Student: How can an antibody grip a surface that mixes greasy helical side chains, charged groups and exposed loop backbone? The target is a MerR family DNA-binding transcriptional regulator from Succinivibrionaceae.

Its sequence is: MNKIISIGQAAKLLGVHVQTIRNWEKSGKLKPDSISPGGTRRYNLEHILQLSGKEIPVQSDNRYTVA

The starting antibody Fv, our initial template, is: VH: QVQLQESGPGLVKPSETLSLTCTVSGGSVDSGGSNWGWIRQPPGKGLEWIGSIILFEFTFYNPSLKSRVTISVDTSKNQFSLKMNSMTAADTAVYYCARIGPKRIPETGRIVHNLFDYWGQGTLVTVSS VL: QSALTQPPSVSGAPGQRVAISCTGSSANIGAGYNVHWYQQLPRTAPKLLIYGNKYRPSGVPDRFSGSQSGTSASLVITGLQPEDEADYFCQSVGRSPFLLVFGTGTKVTVL

Computed backbone of the complex, before any changes:
């Protein structure tokens, strides 16, 4: 499976706010699979589903988690 | 909370197409954090995953069924649907719709996915000549 | 996709302990993918019982517990009650995270 999704789609699938994914990138916990020349983050759907099948790292502030 | 209800015919003739609809209430079918699935259970037997729709557009199907199955979403009616072609007696089962995670673990704050946290009550589909 | 293997049945008297195994492979449970458990009371839909290997949803009694080790998972019921008589299914992923797989199911009988 080689479907590509946006940071917004990845955030929805992982149940976190987009800023949480950006923070994970800065800390090295999750990196986009590619970045376009314009800076758009791209994620492989399979990679995100692999992460979602195991425990997902979440920052200590749980206000951004899905109910 | 989220509630799911299957609807469709209870009797299907061999070789015909099954068409089932799941109506979602207490939530939105196009919620970005929720994914939707279909599961079936032949009488007296176990559960079989049929397929899922992820982010309301990406579909994945059980390889043993994939050539016969289509799952789709109708956001205007807050529904998702199952079509299964070429029905045979072996397809007689109770058919369930369900919501697929995410789910937050209160104890750790972490997210778990790929689980069925809400189920419809099921609808029996009999394939008989 | 191969099913996760469970014993067909287990039984115990009220108050006793029963355990249900769920055997997978290095590609799913052995790769660290979560195992979830469902209880199906007679003539009802399945209900989430344990998720993320060991966590209970609100309303599930603490006599139900789950664990995972190696390529297998286990559901344990202590203090067995008559109302625990049901079918129990484990669930995880198959060879890939897109493909969801149920266990073969276990009937628990309360003697």
């Amino acid at each position: 499976m080689n479907k590509i999704i946006s940071i917004g789609q990845a955030a929805k699938l992982l149940g976190v706010h987009v800023q949480t994914i950006r923070n994970w990138e800065k800390s090295g916990k999750l990196k986009p699979d590619s970045i376009s020349p314009g800076g758009t983050r791209r994620y492989n759907l399979e990679h995100i589903l692999q992460l979602s099948g195991k425990e997902i790292p979440v920052q200590s502030d749980n206000r951004y988690t899905v109910a | 909370q989220v509630q799911l209800q299957e609807s469709g015919p209870g009797l299907v003739k061999p070789s015909e197409t099954l068409s089932l609809t799941c109506t979602v209430s207490g939530g939105s079918v196009d919620s970005g954090g929720s994914n939707w699935g279909w599961i079936r259970q032949p009488p007296g037997k176990g559960l079989e995953w049929i397929g899922s729709i992820i982010l309301f557009e990406f579909t994945f199907y059980n390889p043993s069924l994939k050539s016969r199955v289509t799952i789709s979403v109708d956001t205007s009616k807050n529904q998702f649907s199952l079509k299964m072609n070429s029905m045979t007696a072996a397809d007689t089962a109770v058919y369930y719709c369900a919501r697929i995670g995410p789910k937050r673990i209160p104890e750790t704050g972490r997210i778990v996915h790929n689980l069925f946290d809400y189920w419809g009550q099921g609808t029996l589909v009999t394939v008989s000549s | 996709q191969s099913a996760l293997t469970q014993p067909p049945s287990v039984s115990g008297a009220p108050g006793q302990r029963v355990a249900i195994s769920c055997t997978g492979s290095s590609a799913n449970i052995g790769a660290g993918y979560n195992v979830h458990w469902y209880q199906q009371l007679p003539r009802t839909a399945p209900k989430l019982l344990i998720y993320g290997n060991k966590y209970r949803p609100s309303g599930v009694p603490d006599r139900f517990s789950g664990s995972q080790s190696g390529t297998s998972a286990s559901l344990v019921i202590t203090g067995l009650q008559p109302e625990d008589e049901a079918d129990y299914f484990c669930q995880s992923v198959g060879r890939s995270p897109f493909l969801l797989v149920f266990g073969t199911g276990t009937k628990v009988t309360v003697l």

Tutor: It needs nonpolar packing alongside well-placed polar partners. All structures and binding effects here are computed and would need testing in the laboratory. Numbering runs sequentially along each chain.

Student: What does arginine in place of light-chain Tyr33 do?

Tutor: Predicted binding is essentially unchanged, so the template stays. The ring rests against target Gln50, Gly53 and Lys54, whereas arginine only grazes the first two. That packing appears dispensable.

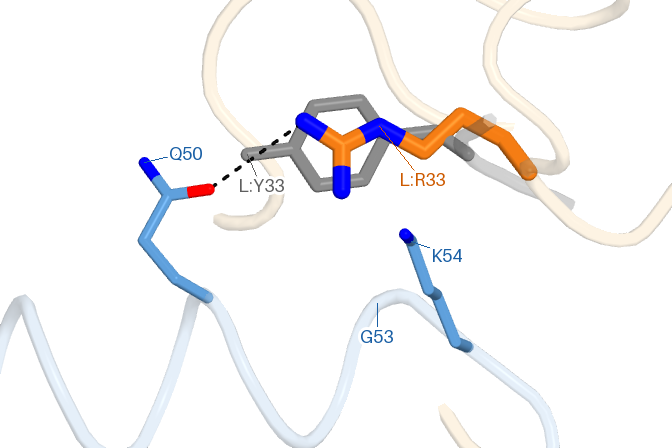
Arginine in place of light-chain Tyr33 near target Gln50, Gly53 and Lys54, with the old side chain gray, the new orange and target residues blue. The close-ups each come from a single predicted structure, whose polar contacts are dashed; a bond that most other predictions lack is treated as absent in the text.

Student: And tryptophan in place of heavy-chain Phe58, with arginine in place of heavy-chain His113?

Tutor: The pair is predicted to impair binding severely. In the template, Phe58 packs against target Lys3, Ile5 and Leu45, while His113 hydrogen-bonds to the backbone of target Leu13 and Ser52. Larger side chains may crowd these spots, but no reliable bound arrangement emerges to show how.

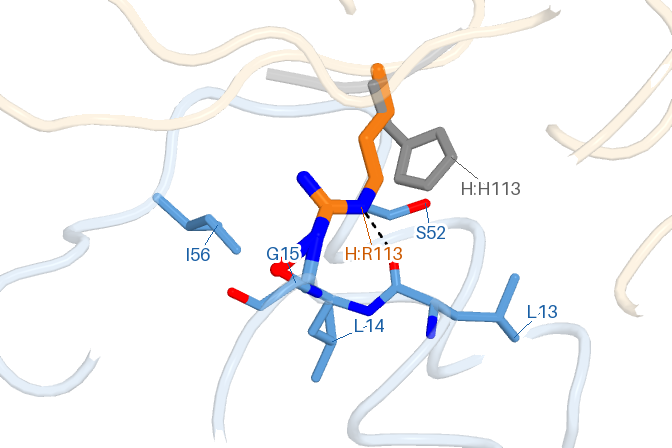
Arginine in place of heavy-chain His113, with target Leu13, Leu14 and Ser52.

Student: What about glutamine in place of heavy-chain Gly33 and tyrosine in place of heavy-chain Phe60?

Tutor: Computed binding holds steady. Glutamine reaches target Tyr64. Tyrosine preserves the ring's packing on target Leu45 and Leu49 and adds a hydrogen bond to target Glu46. The extra contacts bring no net benefit, and neither replacement is kept.

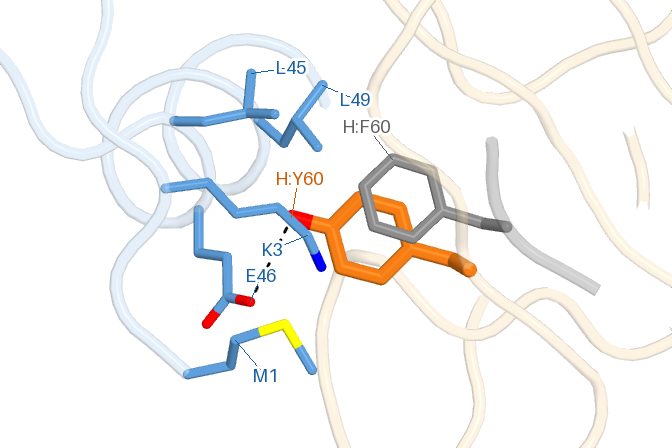
Tyrosine in place of heavy-chain Phe60, with target Leu45, Glu46 and Leu49.

Student: Suppose we put serine in place of heavy-chain Arg110 and tyrosine in place of light-chain Phe98?

Tutor: Predicted binding is improved, and this becomes the template. Serine trades a salt bridge with target Glu55 for a hydrogen bond. Tyrosine retains target Leu49 but loses target Met1 and Glu46. Heavy-chain Ile111 gains a backbone hydrogen bond to target Ile56 and packs on target Val58. A shorter side chain may let this CDR-H3 loop settle closer, though either replacement could be responsible.

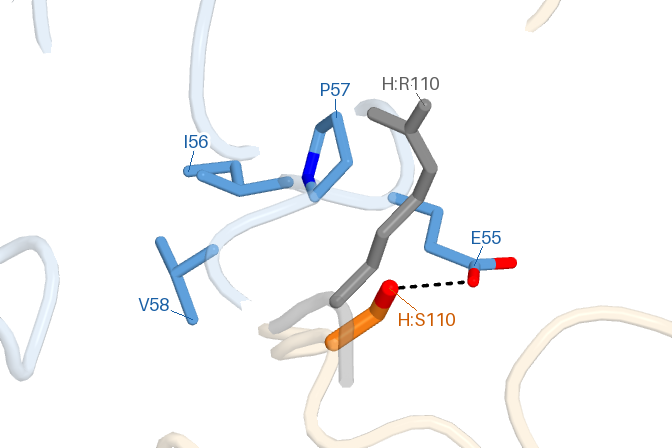
Serine in place of heavy-chain Arg110, with target Glu55 through Val58.

Student: How about isoleucine in place of heavy-chain Glu57 and threonine in place of heavy-chain Ser110?

Tutor: Computed binding goes down, so both are dropped. Isoleucine cannot reproduce glutamate's hydrogen bond to target Gln9. Threonine, despite its hydroxyl, gives up the bond to target Glu55 and leans on target Ile56. Either polar loss could matter.

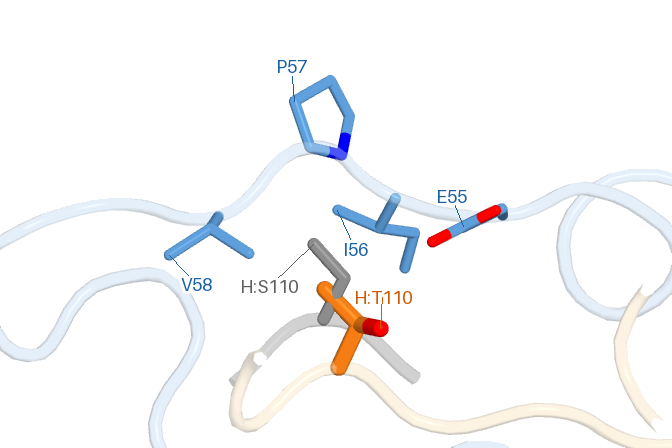
Threonine in place of heavy-chain Ser110, with target Glu55 and Ile56.

Student: And leucine in place of heavy-chain Ile111?

Tutor: The calculation shows no preference, and isoleucine stays. Both isomers pack on target Gly15 and Val58 and keep the backbone bond to target Ile56, so the branching seems unimportant.

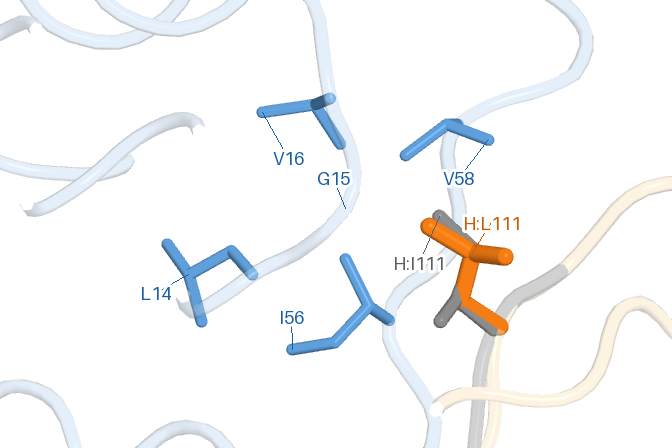
Leucine in place of heavy-chain Ile111, with target Gly15, Ile56 and Val58.

Student: What follows from threonine in place of heavy-chain His113 and lysine in place of light-chain Tyr55?

Tutor: This design is disfavored by the calculation and set aside. In the current template, histidine hydrogen-bonds to the backbone of target Leu13 and Leu14 and packs against target Leu14, Ser52 and Ile56. The shorter threonine contacts only Ser52. Tyrosine just brushes target Glu55, and lysine finds no lasting partner. Losing histidine's reach is a plausible but unproven cause.

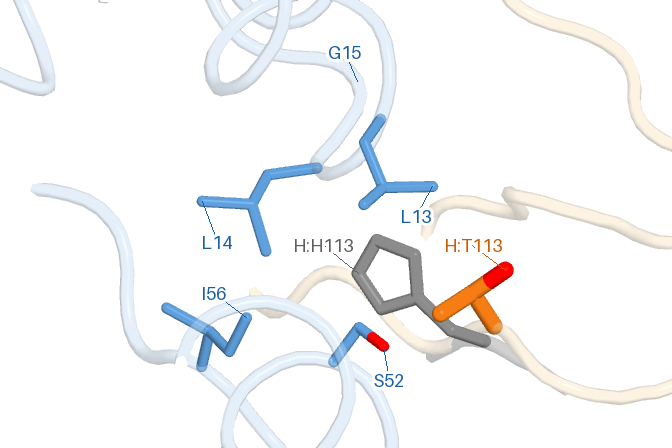
Threonine in place of heavy-chain His113, with target Leu13, Leu14, Ser52 and Ile56.

Student: What about tyrosine in place of heavy-chain Pro102?

Tutor: It is predicted to boost binding and joins the template. Proline only skims target Leu13 and Gly15, whereas tyrosine packs on Gly15. Glycine has no side chain, so a flat ring can plausibly lie against its backbone. Light-chain Tyr55 also gains a hydrogen bond to target Glu55, although heavy-chain His113 loses its bond to target Leu13.

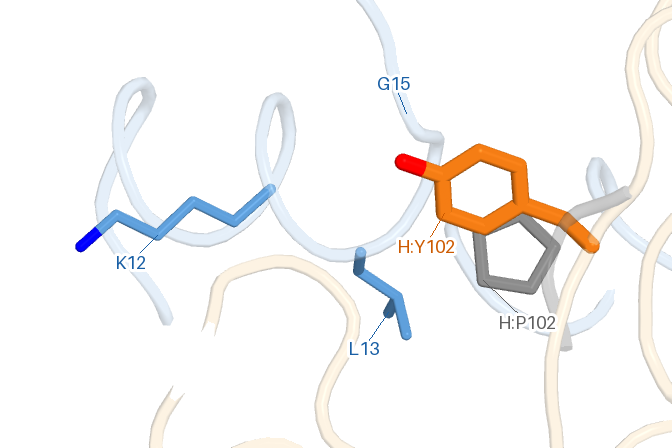
Tyrosine in place of heavy-chain Pro102, with target Lys12, Leu13 and Gly15.

Student: And isoleucine in place of heavy-chain Val29, with aspartate in place of heavy-chain Gly109?

Tutor: Computed binding goes up, and both are carried forward. Position 29 makes no sustained target contact either way. Glycine hardly meets target Val58, but aspartate pairs with it backbone to backbone. Heavy-chain Asp30 gains a salt bridge to target Lys12, and heavy-chain Thr108 a hydrogen bond to target Glu55. This suggests better-positioned loops, though the credit cannot be divided.

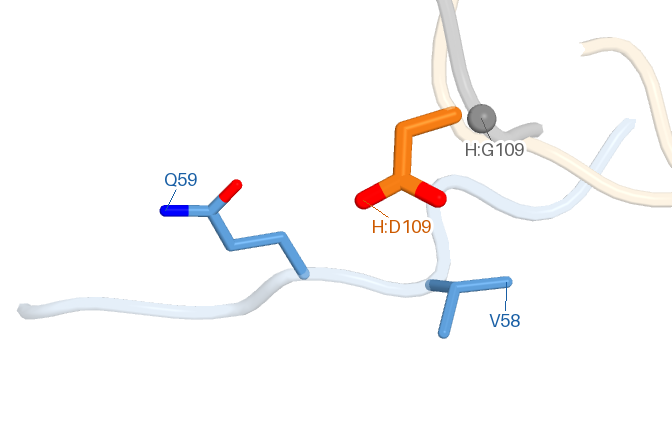
Aspartate in place of heavy-chain Gly109, with target Val58 and Gln59.

Student: What does arginine in place of light-chain Tyr55 do?

Tutor: Predicted binding is about the same, and tyrosine stays. Its hydrogen bond and packing with target Glu55 vanish, and arginine forms no stable salt bridge despite the opposite charge. The heavy chain may already satisfy that glutamate.

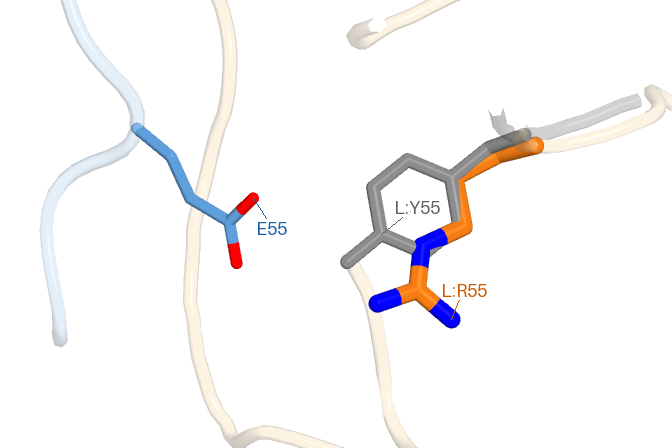
Arginine in place of light-chain Tyr55, with target Glu55.

Student: And alanine in place of light-chain Tyr98?

Tutor: Computed binding hardly moves, leaving the template as it is. The ring now packs on target Glu46 and Leu49, while alanine scarcely reaches Leu49. Bulk here seems to contribute little.

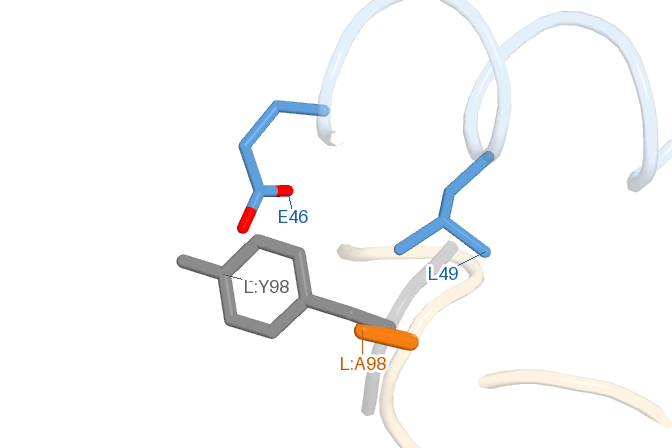
Alanine in place of light-chain Tyr98, with target Glu46 and Leu49.

Student: How does asparagine in place of heavy-chain Asp30 fare?

Tutor: Predicted binding is unchanged, so aspartate remains. The backbone bond to target Lys12 survives, and the salt bridge becomes a hydrogen bond. A neutral polar partner apparently suffices.

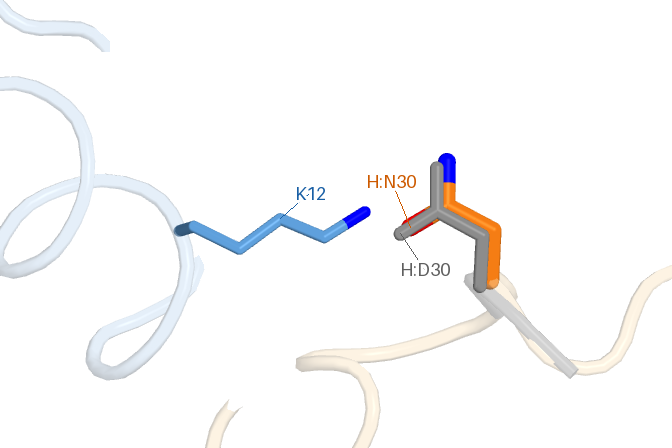
Asparagine in place of heavy-chain Asp30, with target Lys12.

Student: What about serine in place of heavy-chain Leu55 and aspartate in place of heavy-chain Ser110?

Tutor: Together they are predicted to diminish binding sharply, and neither is kept. Serine abandons leucine's packing on target Ile5, Lys12 and Leu13. Aspartate puts a negative charge beside target Glu55, where a hydrogen bond had been. Heavy-chain Thr108 and Asp109 also lose their bonds to the target. Lost nonpolar packing and repulsion could both contribute.

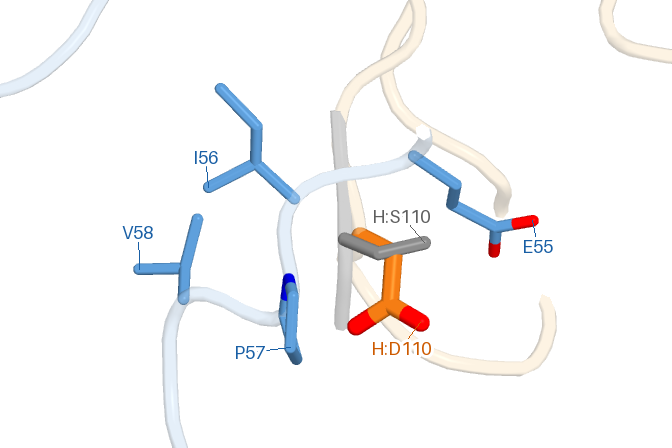
Aspartate in place of heavy-chain Ser110, with target Glu55, Ile56 and Pro57.

Student: And proline in place of light-chain Ala31, with aspartate in place of light-chain Asn34?

Tutor: Computed binding goes down steeply, so the template stands. Alanine's backbone hydrogen-bonds to target Lys54, but proline, which restricts backbone shape, loses contact. Asparagine makes two hydrogen bonds with the backbone of target Gly53, whereas aspartate, whose side chain cannot donate one, merely packs there. Disrupting this CDR-L1 network probably explains the drop.

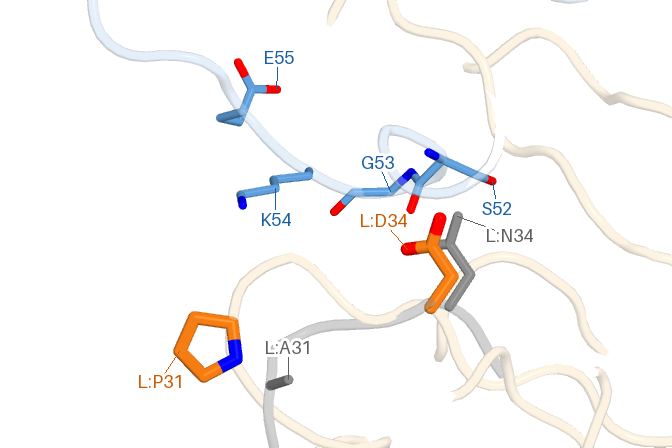
Proline in place of light-chain Ala31 and aspartate in place of light-chain Asn34, with target Gly53 and Lys54.

Student: What about tryptophan in place of heavy-chain Gly33 and lysine in place of heavy-chain Ile111?

Tutor: Predicted binding is reduced, and both are discarded. Glycine lightly touches target Lys12, while tryptophan packs on target Gly15. Lysine keeps isoleucine's contacts and adds a hydrogen bond to the Gly15 backbone. However, heavy-chain Asp30 loses both links to target Lys12, and heavy-chain Leu55 slips off target Ile5. The local gains may come at the neighbors' expense.

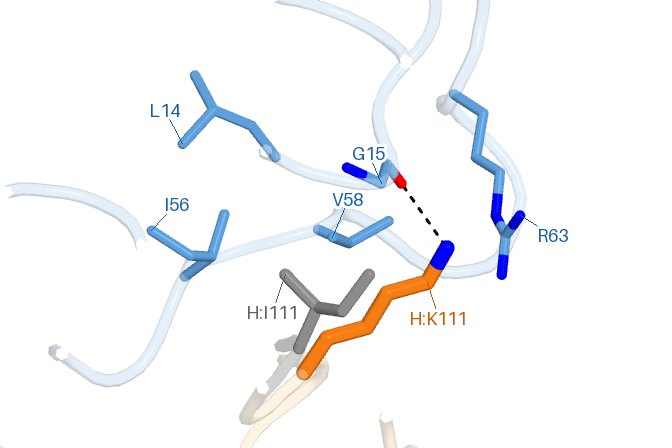
Lysine in place of heavy-chain Ile111, with target Gly15, Ile56 and Val58.

Student: Which design is best overall?

Tutor: The one with heavy-chain Ile29, Tyr102, Asp109 and Ser110 and light-chain Tyr98. Its predicted binding is far better than the start's, and its interface is modelled with confidence.

Its sequence is: VH: QVQLQESGPGLVKPSETLSLTCTVSGGSIDSGGSNWGWIRQPPGKGLEWIGSIILFEFTFYNPSLKSRVTISVDTSKNQFSLKMNSMTAADTAVYYCARIGYKRIPETDSIVHNLFDYWGQGTLVTVSS VL: QSALTQPPSVSGAPGQRVAISCTGSSANIGAGYNVHWYQQLPRTAPKLLIYGNKYRPSGVPDRFSGSQSGTSASLVITGLQPEDEADYFCQSVGRSPYLLVFGTGTKVTVL

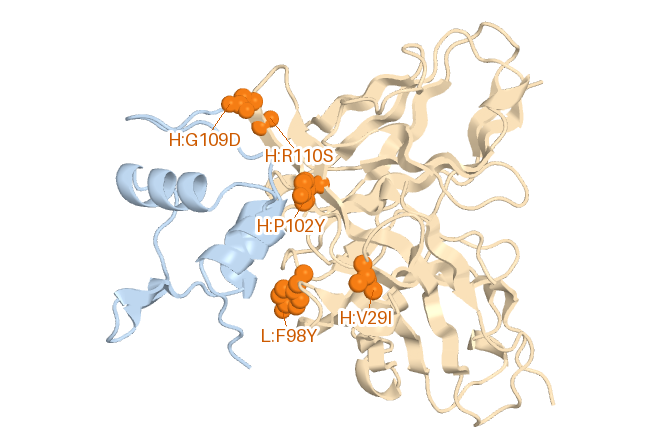
The final complex, with the target pale blue, the antibody pale orange and the changed side chains as orange spheres.

Student: So what does this target want from a binder?

Tutor: The predictions favor nonpolar side chains at heavy-chain Leu55, Phe58 and Phe60, covering target Ile5, Leu13, Leu45 and Leu49. They favor backbone recognition: light-chain Ala31 and Asn34 bond to target Lys54 and Gly53, and heavy-chain Asp109, Ile111 and His113 to target Val58, Ile56 and Leu14. On the heavy chain, they also favor a ring at 102, a small hydrogen-bond donor at 110, an aliphatic residue at 111 and polar partners at 30 and 57. Light-chain positions 33, 55 and 98 look tolerant.

They argue against negative charge beside target Glu55, shrinking heavy-chain Leu55, replacing heavy-chain His113 and disturbing the light-chain hydrogen bonds to target Gly53 and Lys54. Those warnings come from paired replacements, so each is an inference.